The target was large ribosomal subunit protein bL9 from Candidatus Kaiserbacteria bacterium.

Target sequence: MKVILLQDVAKIGRRSQIVEVPDGYARNQLIPKRLAEPASAANTKRIEKMQADVMASIETNKQNFKKAIDTLKDALIKIEVDANEKGHTFKAVSADEVVVSAQKAGVNLDAKMINFQSPIKEVGKHTVTLVLDQSKADFKIEVVKK

Starting minibinder sequence: MTENEKWQEALKLARKLGSDYVIVDAHPEFFLVKKKGDKYEIEFIVDTLEEMIRENKEKLKNQ

Backbone model:
């Protein structure tokens, strides 16, 4: 019988896969233990929607990355931090601080796309990298003392 | 570890698997997907970034 796996089952398949198994195995082992459920039109449609949501998320992230790069070309992003008299920050600049400061400059960034080659712990001009999958684009920020 | 730190670790591990692998946050679940030609195939689904890190480490070990 066809079943949808509710979790990974060794030698059978991965969570959300539809697999053909012997009827007795499904009825006496998989289904009673909540490791699988009988395949139906309803739960097959749920799996199709999950797949569509994953594909939509991939496309949305690509479009957001392209838009961010385009808006970063014309933006000056200033980040105000607590720093000592020598210009050293008390904590490294976070991705969330970059996102907040970029939004003030009219640029919407996703914190998950922000990469620091090295921790930023000083005032001045710094390079930050925007990353999606295998794509990268550098941009500059200016860290200033509050 | 913060959620951002877990995400960066999961991403680092996925890159080590190969350039065809993408991690996807499609709330409430996380997906490892592999590009095969013009389409994507789901490799596995987990509920947390901790599970994603663990599964990616195991997959690397088996390469």
């Amino acid at each position: 019988m066809k079943v949808i796996l509710l979790q990974d089952v060794a030698k059978i398949g991965r969570r959300s896969q539809i697999v053909e198994v012997p009827d007795g195995y499904a009825r006496n082992q998989l289904i009673p233990k909540r490791l699988a459920e009988p395949a139906s039109a309803a739960n097959t449609k749920r799996i199709e929607k999950m797949q569509a949501d994953v594909m939509a998320s991939i496309e949305t992230n690509k479009q957001n990355f392209k838009k961010a790069i385009d808006t970063l070309k014309d933006a000056l992003i200033k980040i105000e931090v607590d720093a000592n008299e020598k210009g050293h920050t008390f904590k490294a600049v976070s991705a969330d601080e970059v996102v907040v400061s970029a939004q003030k400059a009219g640029v919407n960034l996703d914190a998950k796309m922000i990469n620091f080659q090295s921790p930023i712990k000083e005032v001045g001009k710094h390079t930050v990298t925007l990353v999606l999958d295998q794509s990268k684009a550098d941009f500059k920020i200016e860290v200033v003392k509050k | 570890m913060t959620e951002n730190e877990k995400w960066q670790e999961a991403l680092k591990l996925a890159r080590k698997l190969g350039s065809d692998y993408v991690i996807v946050d499609a709330h409430p679940e996380f997906f490892l997907v592999k590009k095969k030609g013009d389409k994507y195939e789901i490799e596995f689904i987990v509920d947390t970034l901790e599970e994603m890190i663990r599964e990616n480490k195991e997959k690397l070990k088996n390469q």

All structures and outcomes were computed, so each verdict reflects a predicted interface and not a measured affinity.

## Step 1: Positions 8 and 55

With Q8A and E55Q, predicted binding was much weaker than for the starting design, which remained the reference (the best design so far). Binder Gln8 had hydrogen-bonded to the backbone of target Lys112, and binder Glu55, although close to the like-charged target Asp8, had formed a salt bridge with target Arg14. Neither replacement kept a stable contact, consistent with alanine lacking a polar side chain and glutamine lacking a charge.

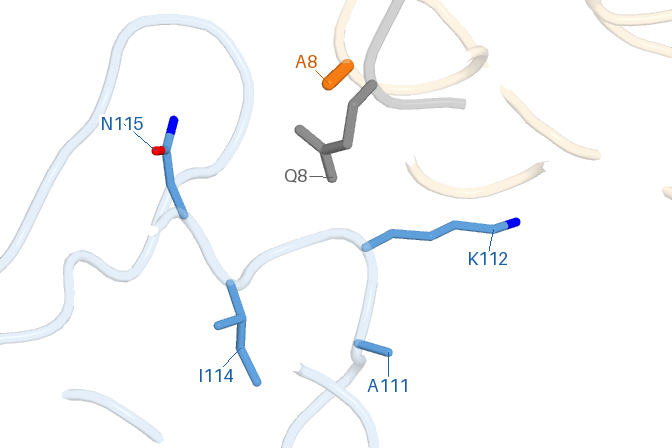
Q8A, with the old side chain in gray, the new one in orange, and target Ala111, Lys112, Ile114 and Asn115 in blue. Throughout, dashed lines are the polar contacts of just the one model drawn; the description keeps to bonds found in a majority of the models.

## Step 2: Positions 15 and 46

R15M and V46E were predicted to impair binding severely. Binder Arg15 had only grazed target Val131, Asp133 and Gln134, and methionine grazed Gln134 alone. Binder Glu46, like the valine, merely brushed target Arg15. The clearer losses lay elsewhere: binder Ser19 stopped packing against target Gln134, while binder Glu29 lost its salt bridge and Ile45 its packing with target Arg15. Peripheral changes thus appeared able to disturb other parts of the interface.

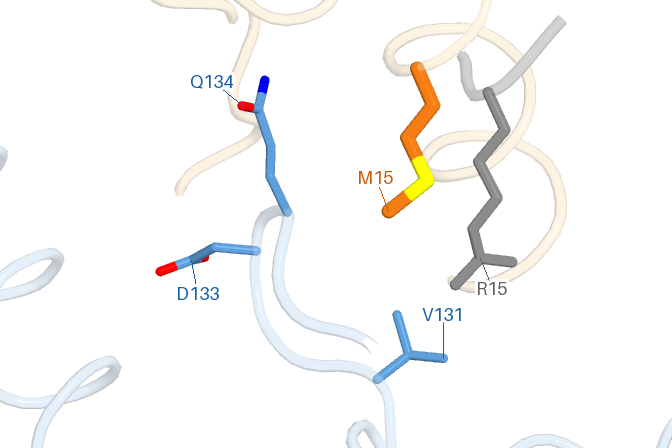
R15M beside target Val131, Asp133 and Gln134.

## Step 3: Positions 29 and 47

The predicted effect of E29I with D47G was strongly negative. Binder Glu29, in the second strand, and Asp47, in a loop, had both formed salt bridges with target Arg15, whereas the variant could not be placed reliably on the target. Removing the negative charge around that arginine was a likely cause.

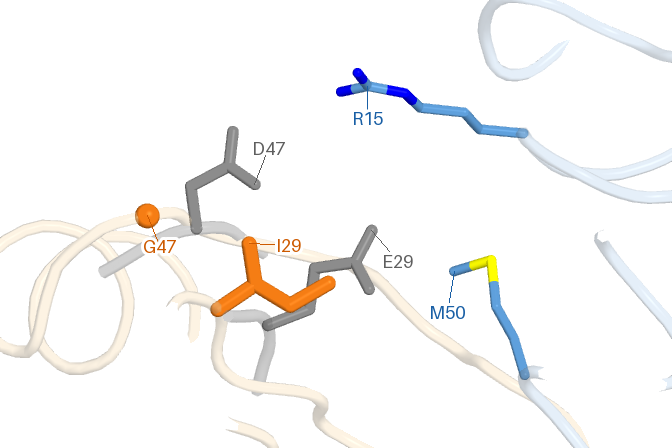
E29I and D47G with target Arg15 and Met50.

## Step 4: Positions 25, 31 and 40

D25N, F31M and Y40Q, one change in each strand, were predicted to diminish binding greatly. In the reference, binder Asp25 formed a salt bridge with target Lys112, Phe31 lay against target Met50 and Val54, and Tyr40 covered target Met55 and Ile58. No dependable binding mode emerged afterwards. Losing both aromatic rings from this hydrophobic face of a target helix may have mattered, although their share could not be separated from that of the lost charge.

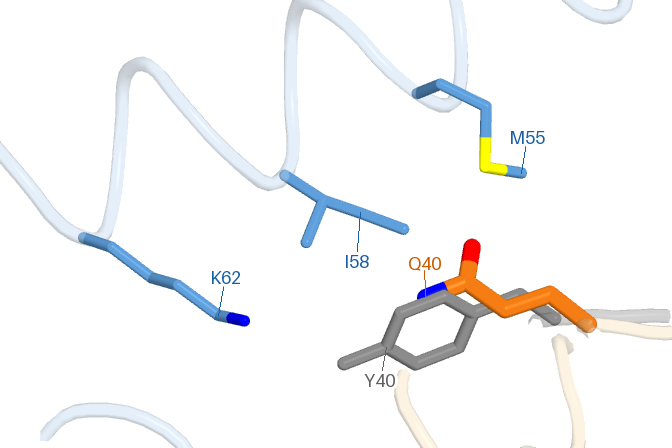
Y40Q laid onto the earlier design's pose, with target Met55, Ile58 and Lys62.

## Step 5: Positions 33 and 43

Predicted binding was far weaker after V33S and E43L. Binder Val33 had lightly touched target Val54 and Ile58, and serine reached only Val54, while position 43 stayed at the fringe of target Arg14. Binder Ile42 gained packing with target Met50 and Val54, but Ile45 ceased to rest on target Arg15. These modest shifts did not explain so large a decline.

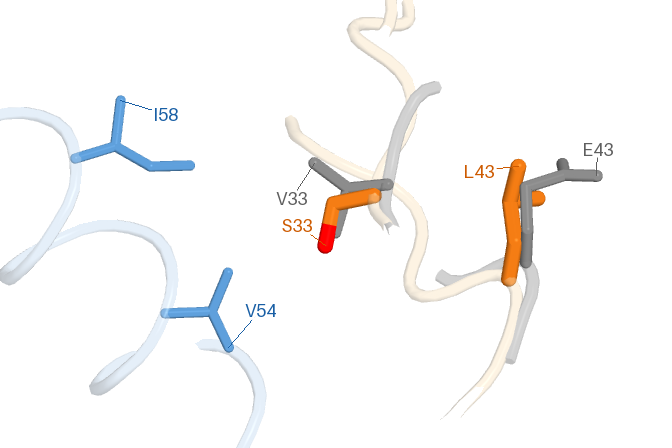
V33S and E43L with target Val54 and Ile58.

## Step 6: Positions 15 and 22

Pairing R15Y with V22A had a large negative predicted effect. Binder Val22 had rested against target Asp133, which binder Arg15 also skimmed, and the variant's position became uncertain. Alanine may have been too short to preserve that packing, or the tyrosine ring may have fitted poorly nearby.

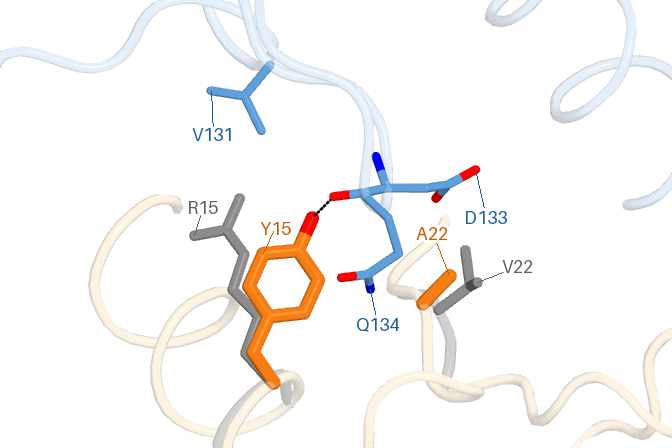
R15Y and V22A near target Val131, Asp133 and Gln134.

## Step 7: Positions 8 and 45

Q8H and I45P were predicted to impair binding sharply. Binder Gln8 had bonded to the backbone of target Lys112, and Ile45 had packed against target Arg15 and Met50, but the new complex was too uncertain to assign contacts. Proline lacks a backbone amide hydrogen and generally suits strands poorly, so distortion of the binder's third strand was plausible.

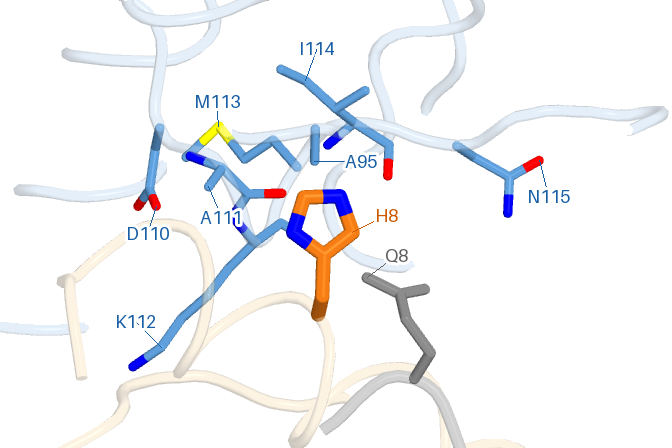
Q8H laid onto the earlier design's pose, with target Ala95 and Asp110 through Asn115.

## Step 8: Positions 31, 40 and 45

F31L, Y40M and I45D left predicted binding much weaker. All three original binder residues had lain along the target's hydrophobic stretch from Met50 to Ile58, and the variant found no reliable orientation. Aspartate might have complemented target Arg15, but any such attraction apparently failed to offset the loss of isoleucine and both aromatic rings.

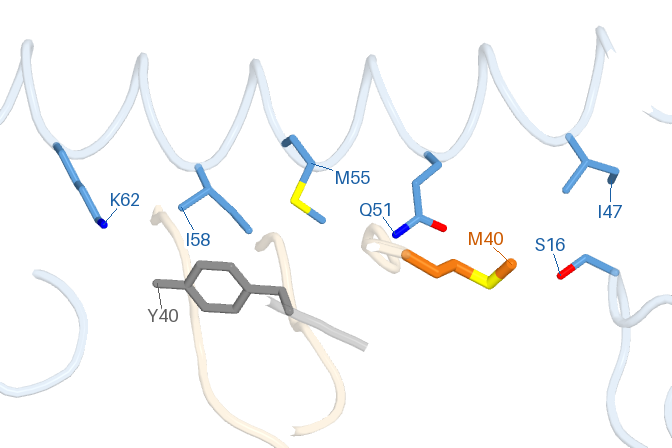
Y40M laid onto the earlier design's pose, with target residues including Gln51, Met55, Ile58 and Lys62.

## Step 9: Positions 22 and 45

V22K with I45P was predicted to diminish binding substantially. Binder Val22 had contacted target Asp133, and Ile45 target Arg15 and Met50, but no trustworthy arrangement remained. As in step 7, proline may have disrupted the strand, leaving open whether lysine alone could have paired with the aspartate.

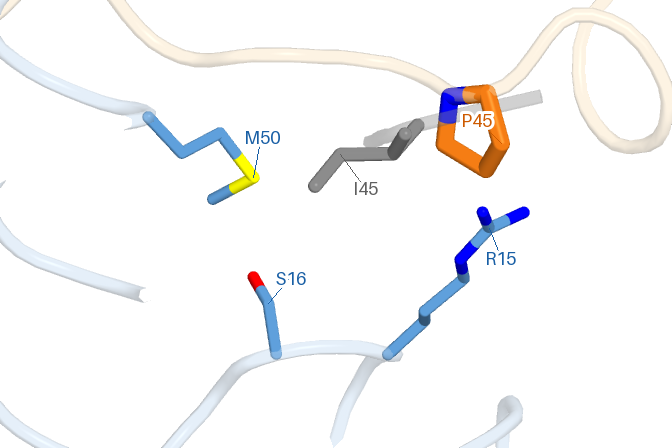
I45P laid onto the earlier design's pose, with target Arg15, Ser16 and Met50.

## Step 10: Positions 7 and 15

For W7D and R15S, both in the first helix, the predicted effect was markedly negative. Binder Trp7 had leaned on target Lys112, and binder Arg15 had made glancing contacts around target Asp133. The variant could not be positioned with confidence. Aspartate offered the lysine an opposite charge, but perhaps could not replace a broad ring against its aliphatic stem.

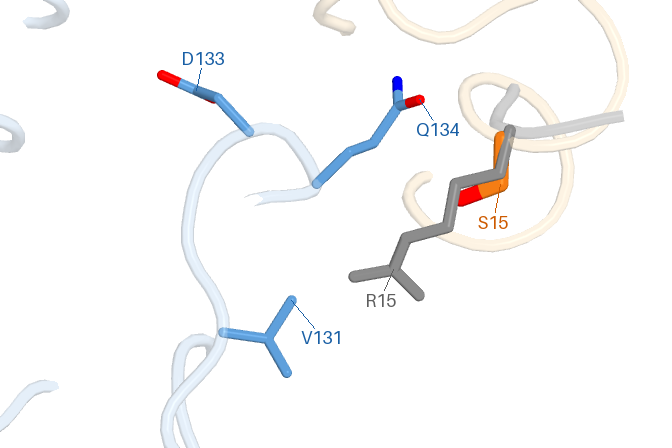
R15S beside target Val131, Asp133 and Gln134.

## Step 11: Positions 8 and 40

Q8H and Y40L were predicted to improve binding, and this variant became the reference. Where binder Gln8 had bonded only to the backbone of target Lys112, His8 also bonded to that of Ile114 and packed against Ile114 and Asn115. Binder Leu40 kept the tyrosine's contacts with target Met55 and Ile58. Elsewhere, binder Asn4 gained hydrogen bonds to the backbone of target Ala111 and Ile114, and binder Leu11 settled against target Asp133.

These gains suggested that histidine, combining hydrogen-bonding groups with a flat ring, seated the first helix better, although neither change was tested alone. Its presence here also strengthened the suspicion of proline in step 7.

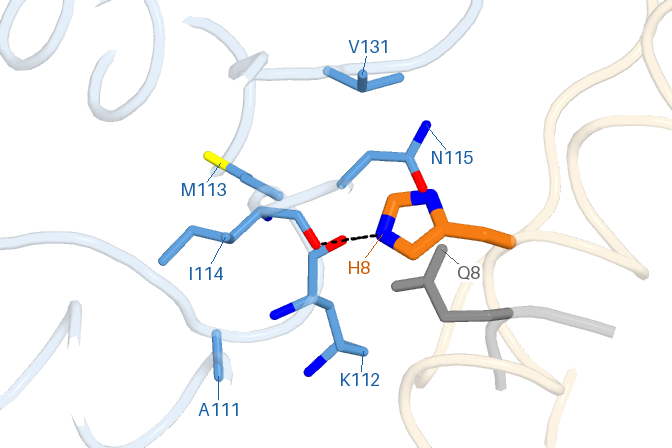
Q8H with target Ala111 through Asn115 and Val131.

## Step 12: Positions 40, 41 and 45

Against the new reference, L40Y, E41V and I45T gave much weaker predicted binding. Binder Leu40 and Ile45 had both packed against the target helix, whereas Glu41 had no persistent target contact, and the variant's placement was unresolved. Since tyrosine had fitted in the starting design, the smaller, more polar Thr45 or an indirect effect of Val41 seemed the likelier cause.

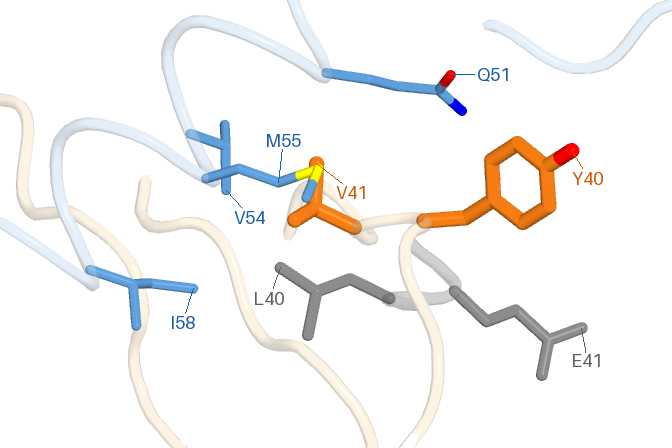
L40Y and E41V laid onto the earlier design's pose, with target Gln51, Val54, Met55 and Ile58.

## Step 13: Positions 25, 40 and 45

The predicted effect of D25H, L40Y and I45T was negative. Binder His25 kept the aspartate's packing with target Lys112, lost its salt bridge and added a backbone hydrogen bond with target Ser57. Tyr40 preserved the leucine's packing and hydrogen-bonded to target Lys62. Thr45 traded packing against target Arg15 and Met50 for a backbone hydrogen bond with that arginine.

Binder Glu43 gained packing and a salt bridge with target Arg14, but Phe44 stopped packing there. Binder Asp47 also lost its salt bridge to target Arg15, and Val22 its packing with target Ile58. The new interactions apparently did not repay these losses, most of which surrounded position 45.

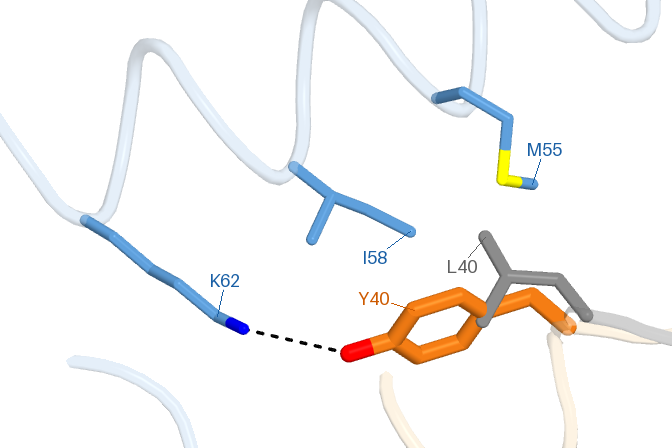
L40Y with target Met55, Ile58 and Lys62.

## Step 14: Positions 8, 40 and 47

H8Q, L40N and D47G were predicted to impair binding heavily. They removed the histidine lying against target Ile114 and Asn115, put a polar amide where leucine had met target Met55 and Ile58, and eliminated a charged partner of target Arg15. No credible complex resulted, and any of the three could have contributed.

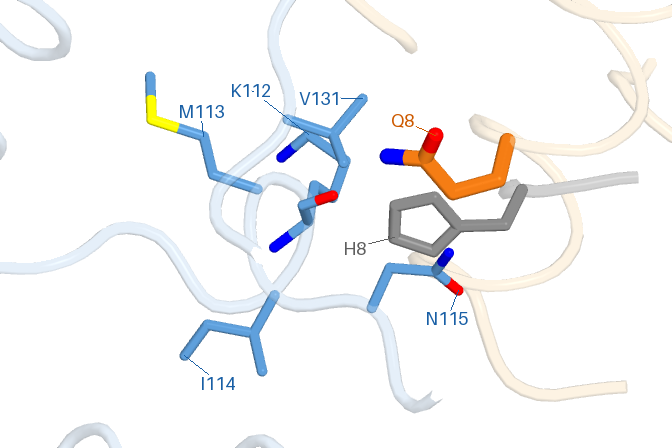
H8Q laid onto the earlier design's pose, with target Lys112 through Asn115 and Val131.

## Step 15: Positions 7, 15 and 45

With W7M, R15H and I45L, predicted binding was far weaker. In the reference, binder Trp7 both packed against target Lys112 and bonded to its backbone, binder Arg15 bonded to the backbone of target Asp133, and Ile45 met target Arg15 and Met50. The variant lacked a well-defined placement, hinting that shape and reach mattered at one or more of these sites, beyond general chemical similarity.

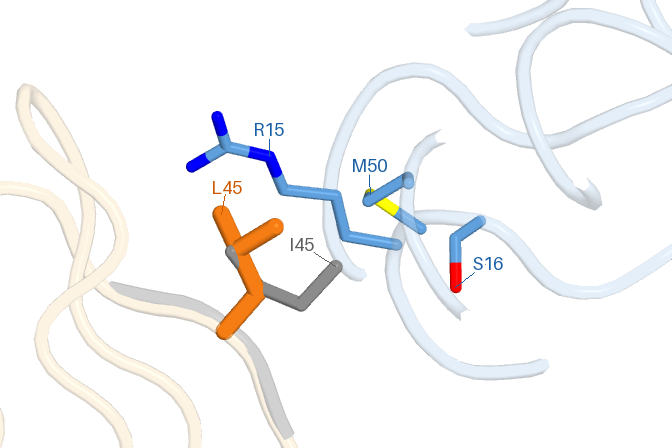
I45L laid onto the earlier design's pose, with target Arg15, Ser16 and Met50.

## Step 16: Positions 25, 26 and 40

D25H, A26V and L40Y were predicted to boost binding and were carried forward. Binder Ala26 had scarcely reached target Val54, whereas the larger valine packed against both Asp53 and Val54. Binder Tyr40 retained contact with target Met55 and Ile58 and added a hydrogen bond to Lys62. Binder His25 gave up the aspartate's salt bridge and only brushed target Ser57 and Lys112.

Step 13 had shared D25H and L40Y, so the opposite outcomes pointed to gaining Val26, keeping Ile45, or both.

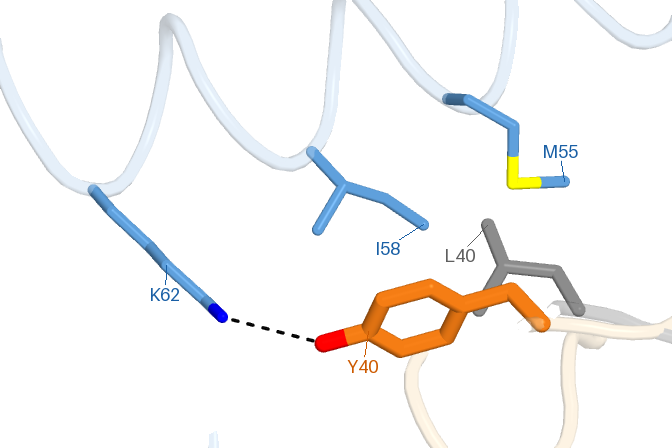
L40Y beside target Met55, Ile58 and Lys62.

## The resulting design

The design from step 16 was the best overall, with predicted binding far stronger than at the start. Its net changes were Q8H, D25H and A26V, position 40 having returned to tyrosine.

Final sequence: MTENEKWHEALKLARKLGSDYVIVHVHPEFFLVKKKGDKYEIEFIVDTLEEMIRENKEKLKNQ

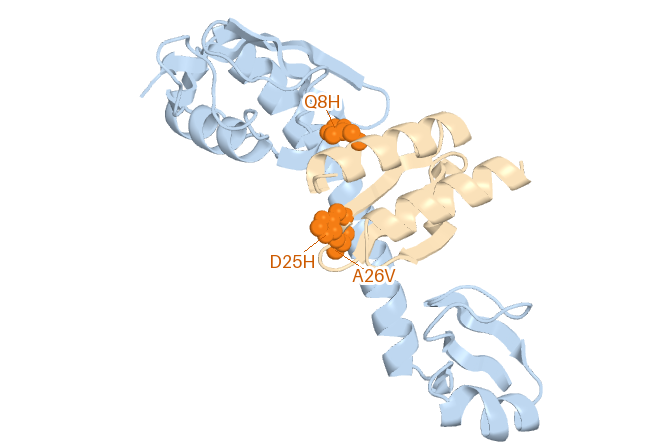
The whole final complex, with the target pale blue, the binder pale orange and the side chains that differ from the start as orange spheres.

The predictions favored a binder that engaged three regions of the target. Along the target helix from Met50 to Ile58, they favored nonpolar strand residues: Val24, Val26, Phe31, Ile45 and either leucine or tyrosine at position 40, with tyrosine also able to reach target Lys62. The target backbone from Ala111 to Asn115 suited hydrogen-bonding groups and flat rings, supplied by binder Asn4, Trp7 and His8, while binder Leu11, Arg15 and Val22 met the nearby target Asp133. Target Arg14 and Arg15 suited acidic partners, namely binder Glu29, Asp47 and Glu55, supported by packing from Phe44 and Ile45.

The predictions disfavored variants that removed those acids, replaced binder Trp7, Arg15, Val22 or Phe31, or put a polar amide at position 40. Every variant lacking Ile45 also fared worse, whereas the salt bridge from binder Asp25 was dispensable in the final combination. Because changes always came in groups, these preferences remained inferences, but together they favored adding packing and backbone hydrogen bonds while preserving the contacts around the target's arginines.